Designing a minibinder against a grass Bet v I/major latex protein domain

A phenylalanine stands out at this site, a large aromatic side chain on a helix it shares with a serine and a glutamate. Around it lie loops and strands that mix nonpolar and acidic groups. The target is a Bet v I/major latex protein domain-containing protein from Poales, and the binder is a helical protein of 65 residues. All structures and effects on binding described here are inferred by computation, and none has been observed experimentally.

Target sequence: MASKVELVVEVKSPADKLWTGMRESTELFPKIFPEQYKSIETVEGDGKSAGTVRLIKYTEGVPMVTFAKEKVEVADDEKKLVSYSVVDGELVSFYKNFRVTVQVTDKGSADGVGAVVNWTMDFDKASDEVPEPDVIKETAAKTFHDLDDYLLKN

Starting binder: SREEFRRLVRSIVDAFKRNASSPEAAEFYERLGEEAIRLYEEGGMSAKEALEFLLERISEFRRRQ

Predicted complex (target, then binder):
Amino acid sequence: MASKVELVVEVKSPADKLWTGMRESTELFPKIFPEQYKSIETVEGDGKSAGTVRLIKYTEGVPMVTFAKEKVEVADDEKKLVSYSVVDGELVSFYKNFRVTVQVTDKGSADGVGAVVNWTMDFDKASDEVPEPDVIKETAAKTFHDLDDYLLKN
Amino acid sequence: SREEFRRLVRSIVDAFKRNASSPEAAEFYERLGEEAIRLYEEGGMSAKEALEFLLERISEFRRRQ
Repeated sequence: MASKVELVVEVKSPADKLWTGMRESTELFPKIFPEQYKSIETVEGDGKSAGTVRLIKYTEGVPMVTFAKEKVEVADDEKKLVSYSVVDGELVSFYKNFRVTVQVTDKGSADGVGAVVNWTMDFDKASDEVPEPDVIKETAAKTFHDLDDYLLKN
Repeated sequence: SREEFRRLVRSIVDAFKRNASSPEAAEFYERLGEEAIRLYEEGGMSAKEALEFLLERISEFRRRQ
């Protein structure tokens, strides 16, 4: 069953700063979120462009996942858009054709909002009894807010 | 169907076994999968209930590790 969930996150950081933090996440996230990430490693490709595959290893504090492999499908720095497929890990048993798209839009701080993050997950549940991915969506929202908090202090 | 549920459970169990912290953990995941299948096929649980059983027990086990 083809499904989509969407998340819109308003952040205070300027769009360029948030985007850079996201694109540098391979090095950055294990350092600033050590309670979630044991390591992130580029196992194929240059680390940023389409065709890149990253191996993410999670801590025991993250329920239901120990690792994931993400393949970058699209990376467009002009549009501040990246899309990746989750191609390996426990989540693949629950969600097939699992693809995330993230786009950062500049808002110029007019209402105290520097940027807006649009996060979309496209997926097929492996079967009807698989739960909706609310936890994944909530985790993504928390990650963008925590990154924003970090960037505002650093 | 029974075959679809068995395939789902096998996929989940194998995924957790691949990165299990010990041979004992791998055995535990295997036994949980077998129990979830029995609960569905023989124990009168719906597929959703049996899946929830499996996932909750995996989560509890991992929190103790």

The binder's first helix lies against the target's Asp88, Glu90, Ser93 and Phe94. Its third helix spans the site from the target's Glu129 to the loop around Met64. Each mutant is compared with the parent sequence, meaning the best design up to that point.

Arg62→Lys, in the third helix, is expected to make little difference, and the parent sequence stands. Both side chains hydrogen-bond to the backbone of the target's Val62 and Val65, and lysine also rests against Pro63. Either positively charged group seems able to serve this loop.

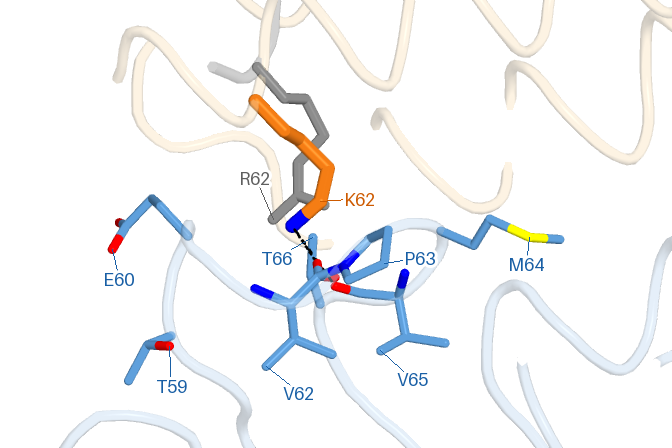
Arg62→Lys beside the target's Val62, Pro63 and Val65, with the old side chain gray, the new one orange and target residues blue. These views use one predicted model apiece and draw its polar contacts as dashes; the discussion ignores those that don't recur across predictions.

Ala15→Met, Lys48→Trp and Ile58→Ser together leave predicted binding about level and are not kept. Met15 extends alanine's contact with the target's Glu90 to Phe67 and Gly89, while Trp48 trades a faint touch on Glu129 for packing on Phe94 and Pro131. Position 58 makes no steady contact in either form. The binder shifts, however, and loses hydrogen bonds from Ser11 and Asn19, which may cancel the gains.

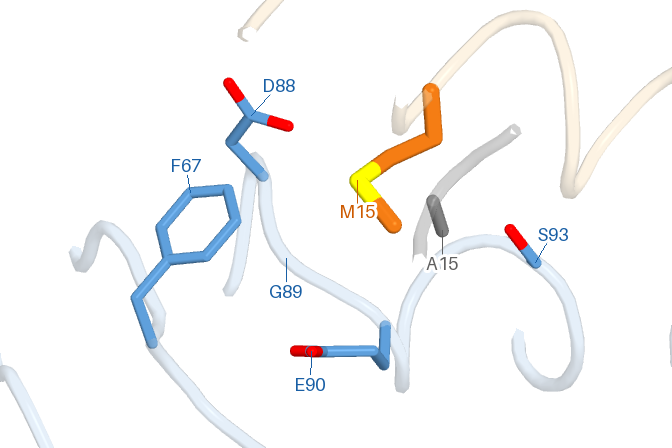
Ala15→Met near the target's Phe67, Gly89 and Glu90.

The mutant combining Ala15→Leu, Phe16→Tyr and Ala47→Arg is expected to hurt binding and is discarded. The original residues lie against the target's Glu90, Met64 and Glu129. No reliable placement emerges for the mutant, so the three edits cannot be told apart.

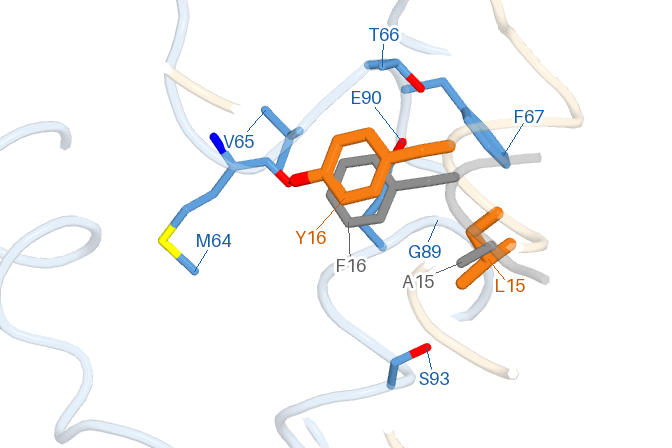
Phe16→Tyr and Ala15→Leu near the target's Met64, Phe67 and Glu90.

Ala15→Leu alone is also expected to hurt, and alanine stays. Its contact with the target's Glu90 gives way to an uncertain binding arrangement. This edit could account for the preceding loss. Since flexible methionine is tolerated in a combined mutant, leucine's branching may matter more than its size.

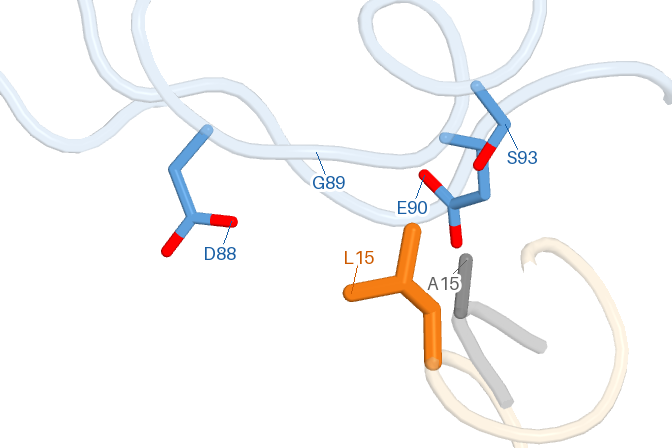
Ala15→Leu beside the target's Gly89, Glu90 and Ser93.

Phe16→Met, Arg18→Tyr and Arg62→Leu are jointly expected to hurt a great deal, and none is retained. They remove the ring against the target's Met64 and Glu90, the salt bridge to Asp88, and the side chain that bonds to Val62 and Val65. The resulting complex is too uncertain to apportion blame.

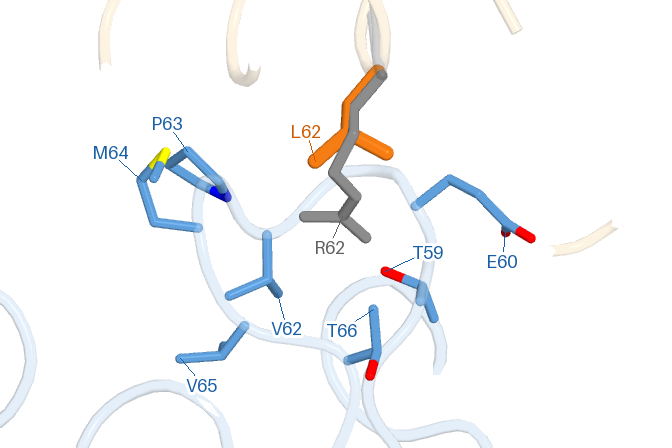
Arg62→Leu, laid onto the earlier design's pose, near the target's Val62 and Val65.

Asn19→Gly, in the first helix, is expected to help and enters the parent sequence. Asparagine hydrogen-bonds to the target's Thr66 and packs against Thr66 and Phe67, whereas glycine only grazes them. The binder's Arg18 now lies on Phe67. Removing a side chain may let the helix settle more comfortably, a benefit that can outweigh a hydrogen bond.

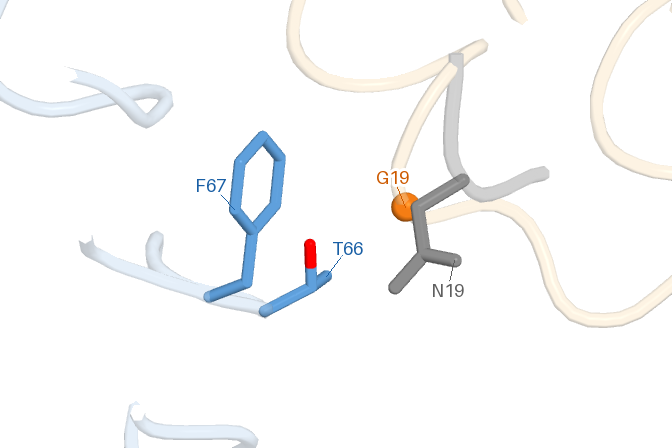
Asn19→Gly beside the target's Thr66 and Phe67.

Phe16→Tyr is expected to help as well, and it is carried forward. The ring stays against the target's Met64 and Glu90, loses its contact with Thr66, and gains a hydrogen bond to the Met64 backbone. The added hydroxyl probably supplies a polar partner for the loop at little cost in packing.

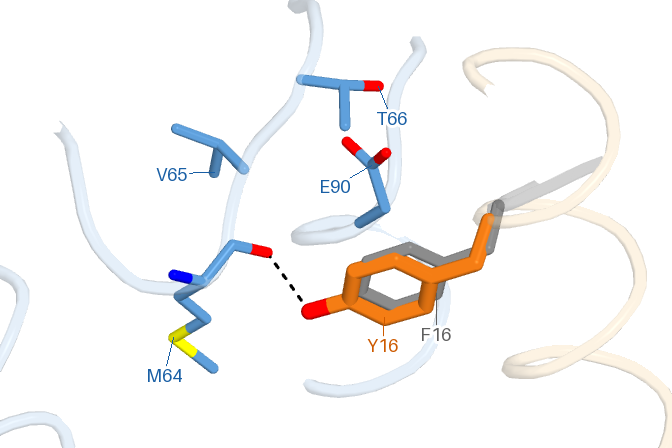
Phe16→Tyr among the target's Met64, Thr66 and Glu90.

With Leu8→Lys, the edit is expected to hurt severely and is dropped. Leucine, in the first helix, packs against the target's Glu129 and Val130, while the lysine mutant cannot be placed reliably. A nearby glutamate is apparently not enough to make a positive charge welcome.

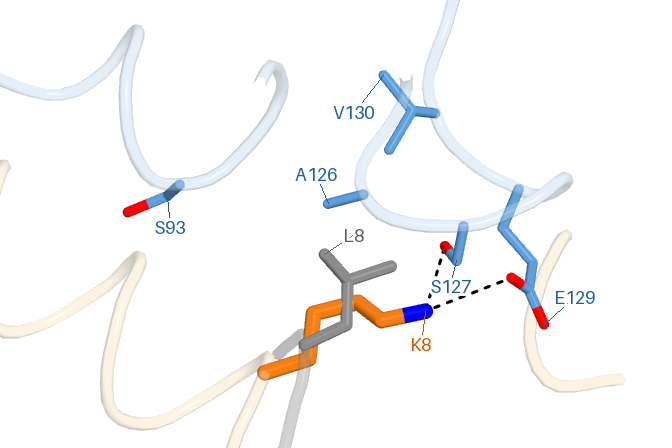
Leu8→Lys near the target's Glu129 and Val130.

Leu8→Met is likewise expected to hurt greatly, so leucine remains. Methionine merely brushes the target's Ser127 and Val130, although the binder's Lys48 gains contact with Glu129. Nonpolar character alone seems insufficient here.

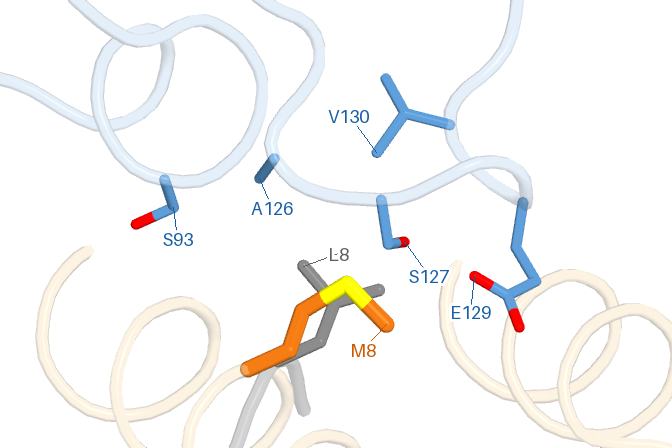
Leu8→Met near the target's Ser127, Glu129 and Val130.

Leu8→Phe carries another large predicted penalty and is set aside. The ring packs on the target's Ala126, Ser127 and Val130, but leaves Glu129. The contacts do not readily explain so large a loss. Taken together, these substitutions suggest a need for leucine's particular shape, perhaps partly within the binder's own fold.

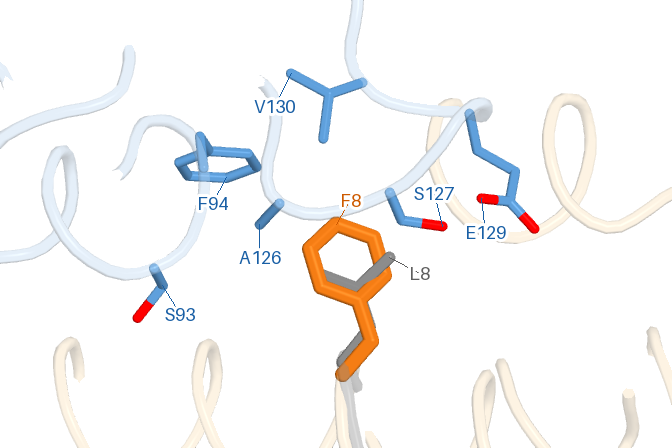
Leu8→Phe beside the target's Ala126, Ser127 and Val130.

Pairing Arg18→Met with Leu55→Glu is expected to hurt badly, and the parent sequence is unchanged. Arg18 rests on the target's Phe67 and forms a salt bridge with Asp88, which methionine cannot do. Leu55 packs on the target's Phe94, an unpromising neighbour for a carboxylate. Either edit could be responsible, and the mutant has no dependable modelled position.

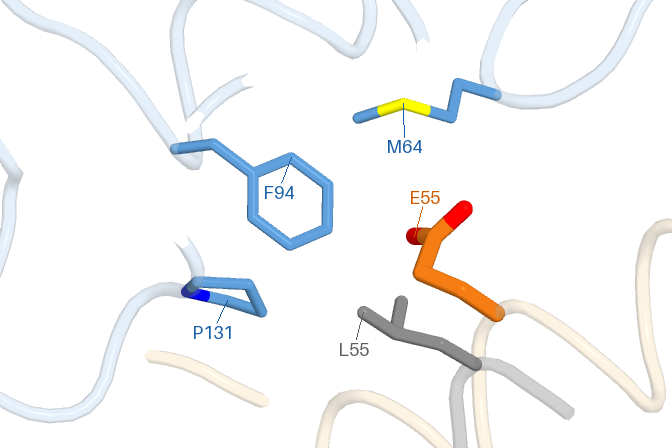
Leu55→Glu near the target's Met64, Phe94 and Pro131.

Ser59→Asn with Arg62→Lys is expected to help, and both join the parent sequence. Serine has no steady partner, but the longer asparagine reaches the target's Pro63 and hydrogen-bonds to the Met64 backbone. Lys62 preserves the bonds to Val62 and Val65, adding Pro63 packing and a salt bridge with Glu60. Lysine alone is neutral in the starting binder, so the gain plausibly comes from Asn59 or from the pairing.

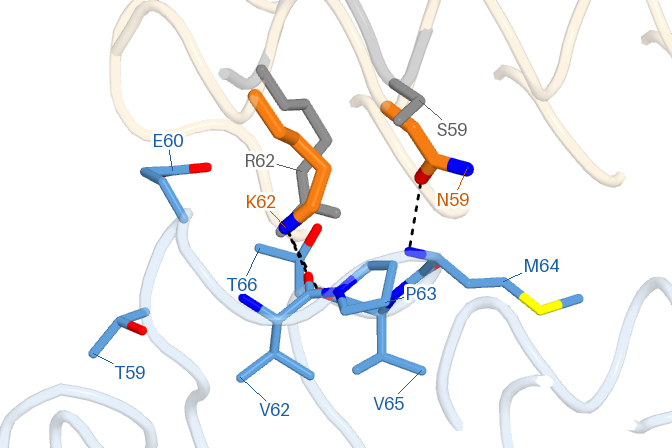
Ser59→Asn and Arg62→Lys along the target's Glu60, Pro63 and Met64.

Leu8→Met, Arg18→Asn and Leu51→Glu together are expected to hurt heavily and are rejected. Both leucines pack on the target's Glu129, with Leu51 also on Val130, and Arg18 engages Phe67 and Asp88. No trustworthy arrangement replaces these contacts. Met8 is already costly alone, so the likely harm of losing the salt bridge or setting an acid beside Glu129 cannot be isolated.

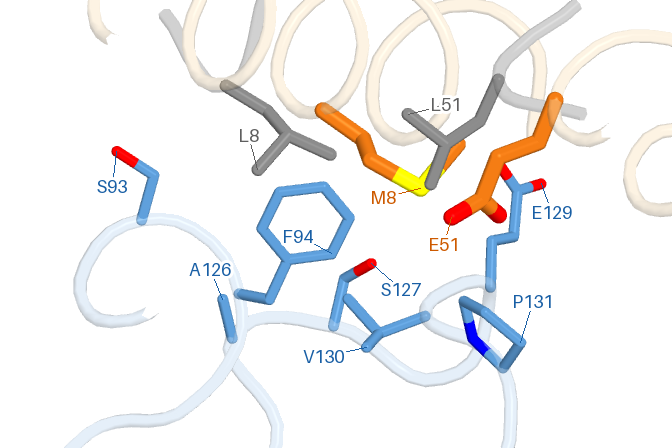
Leu51→Glu and Leu8→Met near the target's Glu129 and Val130.

The mutant with Ser11→Asn and Lys62→Arg is expected to hurt substantially, and neither edit survives. Asn11 keeps the backbone hydrogen bond to the target's Ser93 but loses serine's side-chain bond. Arg62 bonds to the backbone of Thr59, Val62 and Val65, yet gives up the Glu60 salt bridge and Pro63 packing. Either end of the interface could contribute.

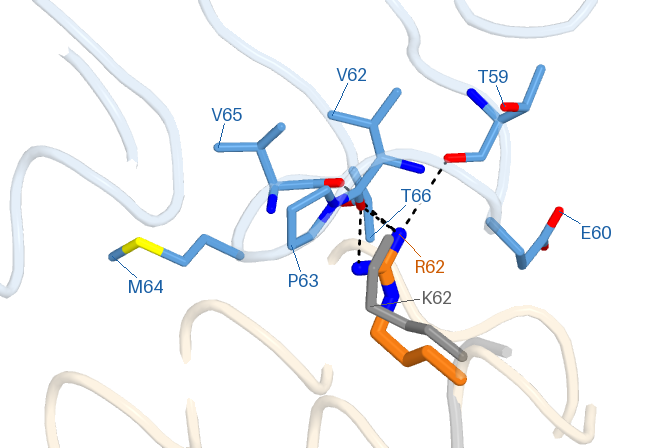
Lys62→Arg beside the target's Thr59, Glu60, Val62 and Pro63.

Tyr16→Trp is expected to hurt, leaving tyrosine in place. Tryptophan still hydrogen-bonds to the target's Met64 backbone and touches Glu90, but no longer packs on Met64. The larger ring may be unable to bond and pack at once.

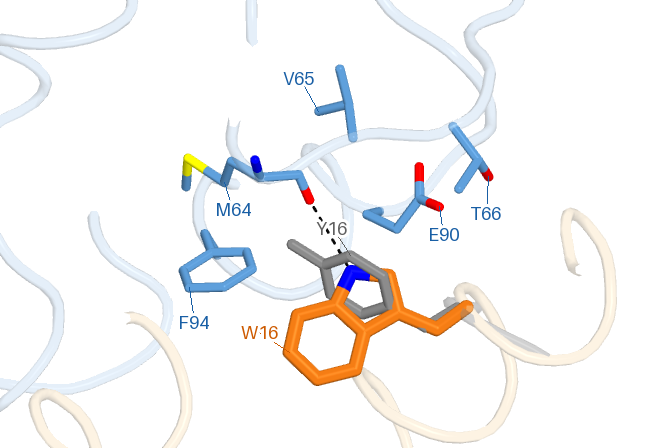
Tyr16→Trp near the target's Met64 and Glu90.

Ser11→Asn, Ala47→Gly and Asn59→Asp are expected to be roughly neutral as a set, and are not adopted. Asn11 and Gly47 slip to marginal contact with the target's Ser93 and Glu129, respectively, while Asp59 keeps asparagine's contacts with Pro63 and Met64. New packing by the binder's Phe5 on Glu129 and Tyr16 on Phe94 may compensate. Asn11 is therefore not always costly.

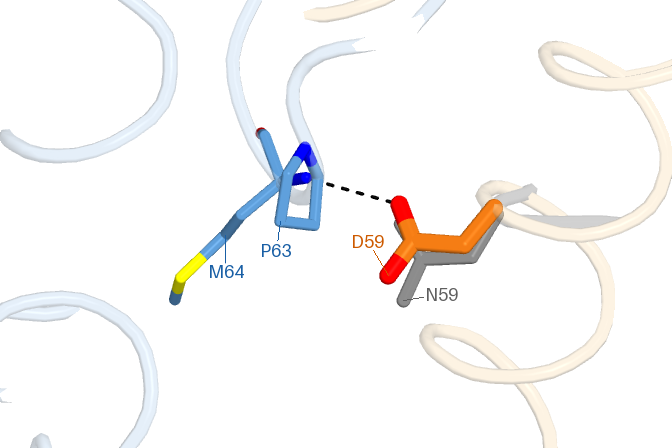
Asn59→Asp beside the target's Pro63 and Met64.

Glu24→Pro, in the second helix, is expected neither to help nor to hurt appreciably, so the parent sequence is retained. Neither residue makes steady contact with the target. The binder's Tyr16 gains packing on the target's Phe94, without evident benefit.

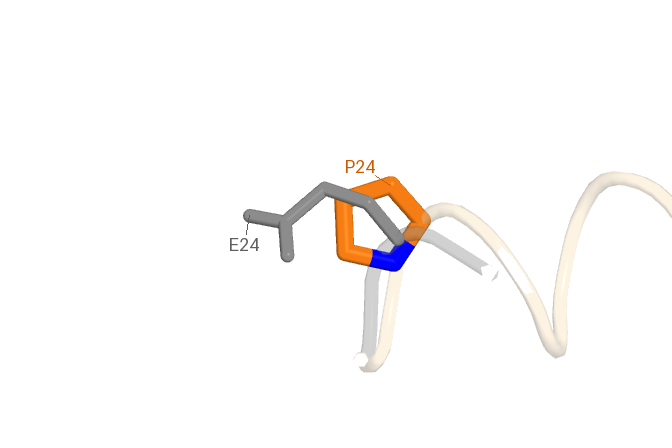
Glu24→Pro, with no target residue close enough to be drawn.

Lys17→Arg, Ala25→Glu and Ala47→Gly together are expected to help, and all are carried forward. Positions 17 and 25 stay clear of the target, and Gly47 has only a trace of alanine's contact with Glu129. The binder's Phe5 replaces Leu8 against Glu129, Leu55 gains the target's Met64, and Lys62 bonds to the Thr59 backbone. The benefit appears indirect and cannot be assigned to one edit.

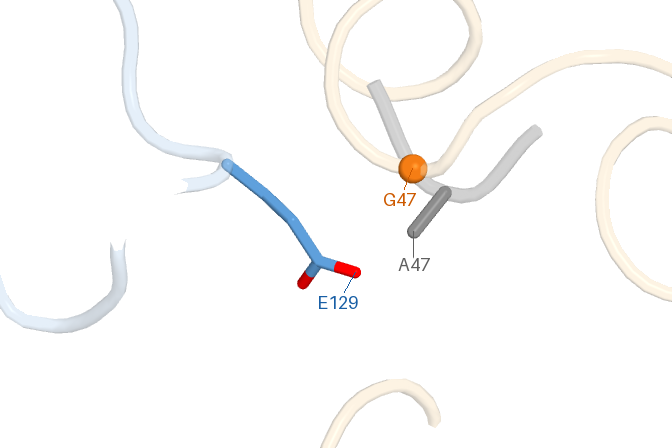
Ala47→Gly beside the target's Glu129.

Ile12→Gln with Lys48→Gln is expected to hurt markedly and is not kept. Isoleucine packs on the target's Ser93 and Phe94. Glutamine stays on Phe94 and hydrogen-bonds to Ser93 and the Glu90 backbone, but the binder's Ser11 loses its own bonds to Ser93. Meanwhile Gln48, now uncharged, nearly leaves the target's Glu129, and Phe5 loses it too. The new hydrogen bonds seem a poor exchange.

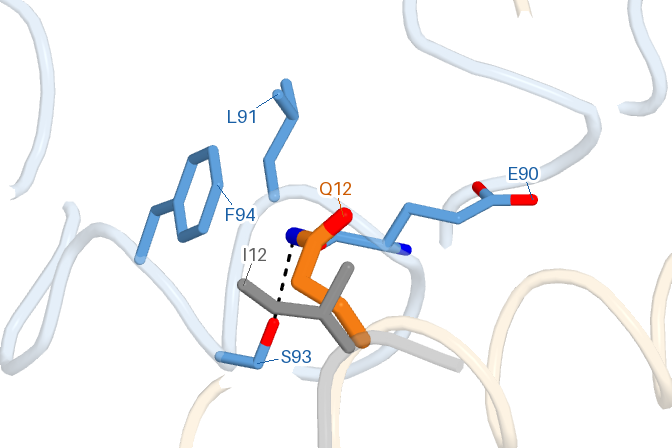
Ile12→Gln among the target's Glu90, Ser93 and Phe94.

The best design overall carries Phe16→Tyr, Lys17→Arg, Asn19→Gly, Ala25→Glu, Ala47→Gly, Ser59→Asn and Arg62→Lys. It is predicted to bind far better than the starting binder, and its interface is modelled with confidence.

Final binder: SREEFRRLVRSIVDAYRRGASSPEEAEFYERLGEEAIRLYEEGGMSGKEALEFLLERINEFKRRQ

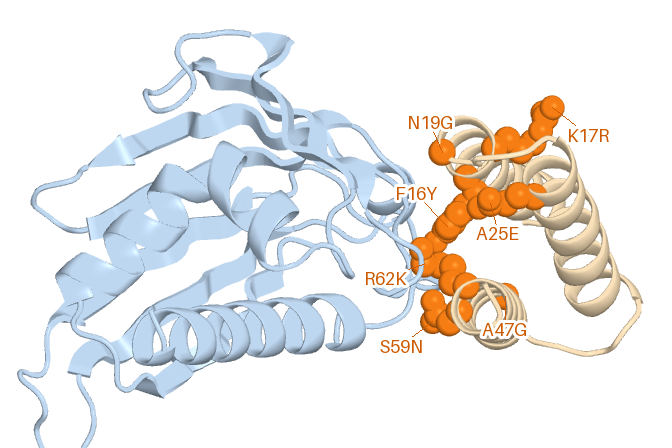
The whole final complex, with the target pale blue, the binder pale orange and side chains that differ from the start as orange spheres.

The predictions favor a binder that covers the target's Phe94 with nonpolar side chains, here Ile12 and Leu55, and offers polar partners to the backbone of the Thr59–Val65 loop. Tyrosine at binder position 16 suits that loop better than phenylalanine or tryptophan, and Asn59 with Lys62 extends the hold. Along the first helix, the favored design has serine at 11 bonding to the target's Ser93, alanine at 15 against Glu90, arginine at 18 meeting Asp88 and Phe67, and glycine at 19. The binder's Phe5, Lys48 and Leu51 gather around the target's Glu129, and position 8 prefers leucine even though it makes no steady target contact in the final model.

The clearest things to avoid, by prediction, are lysine, methionine or phenylalanine at 8, leucine at 15 and tryptophan at 16. Combined mutants also caution against losing Arg18 or putting polar or acidic side chains at 12, 51 and 55, although those edits are never examined alone.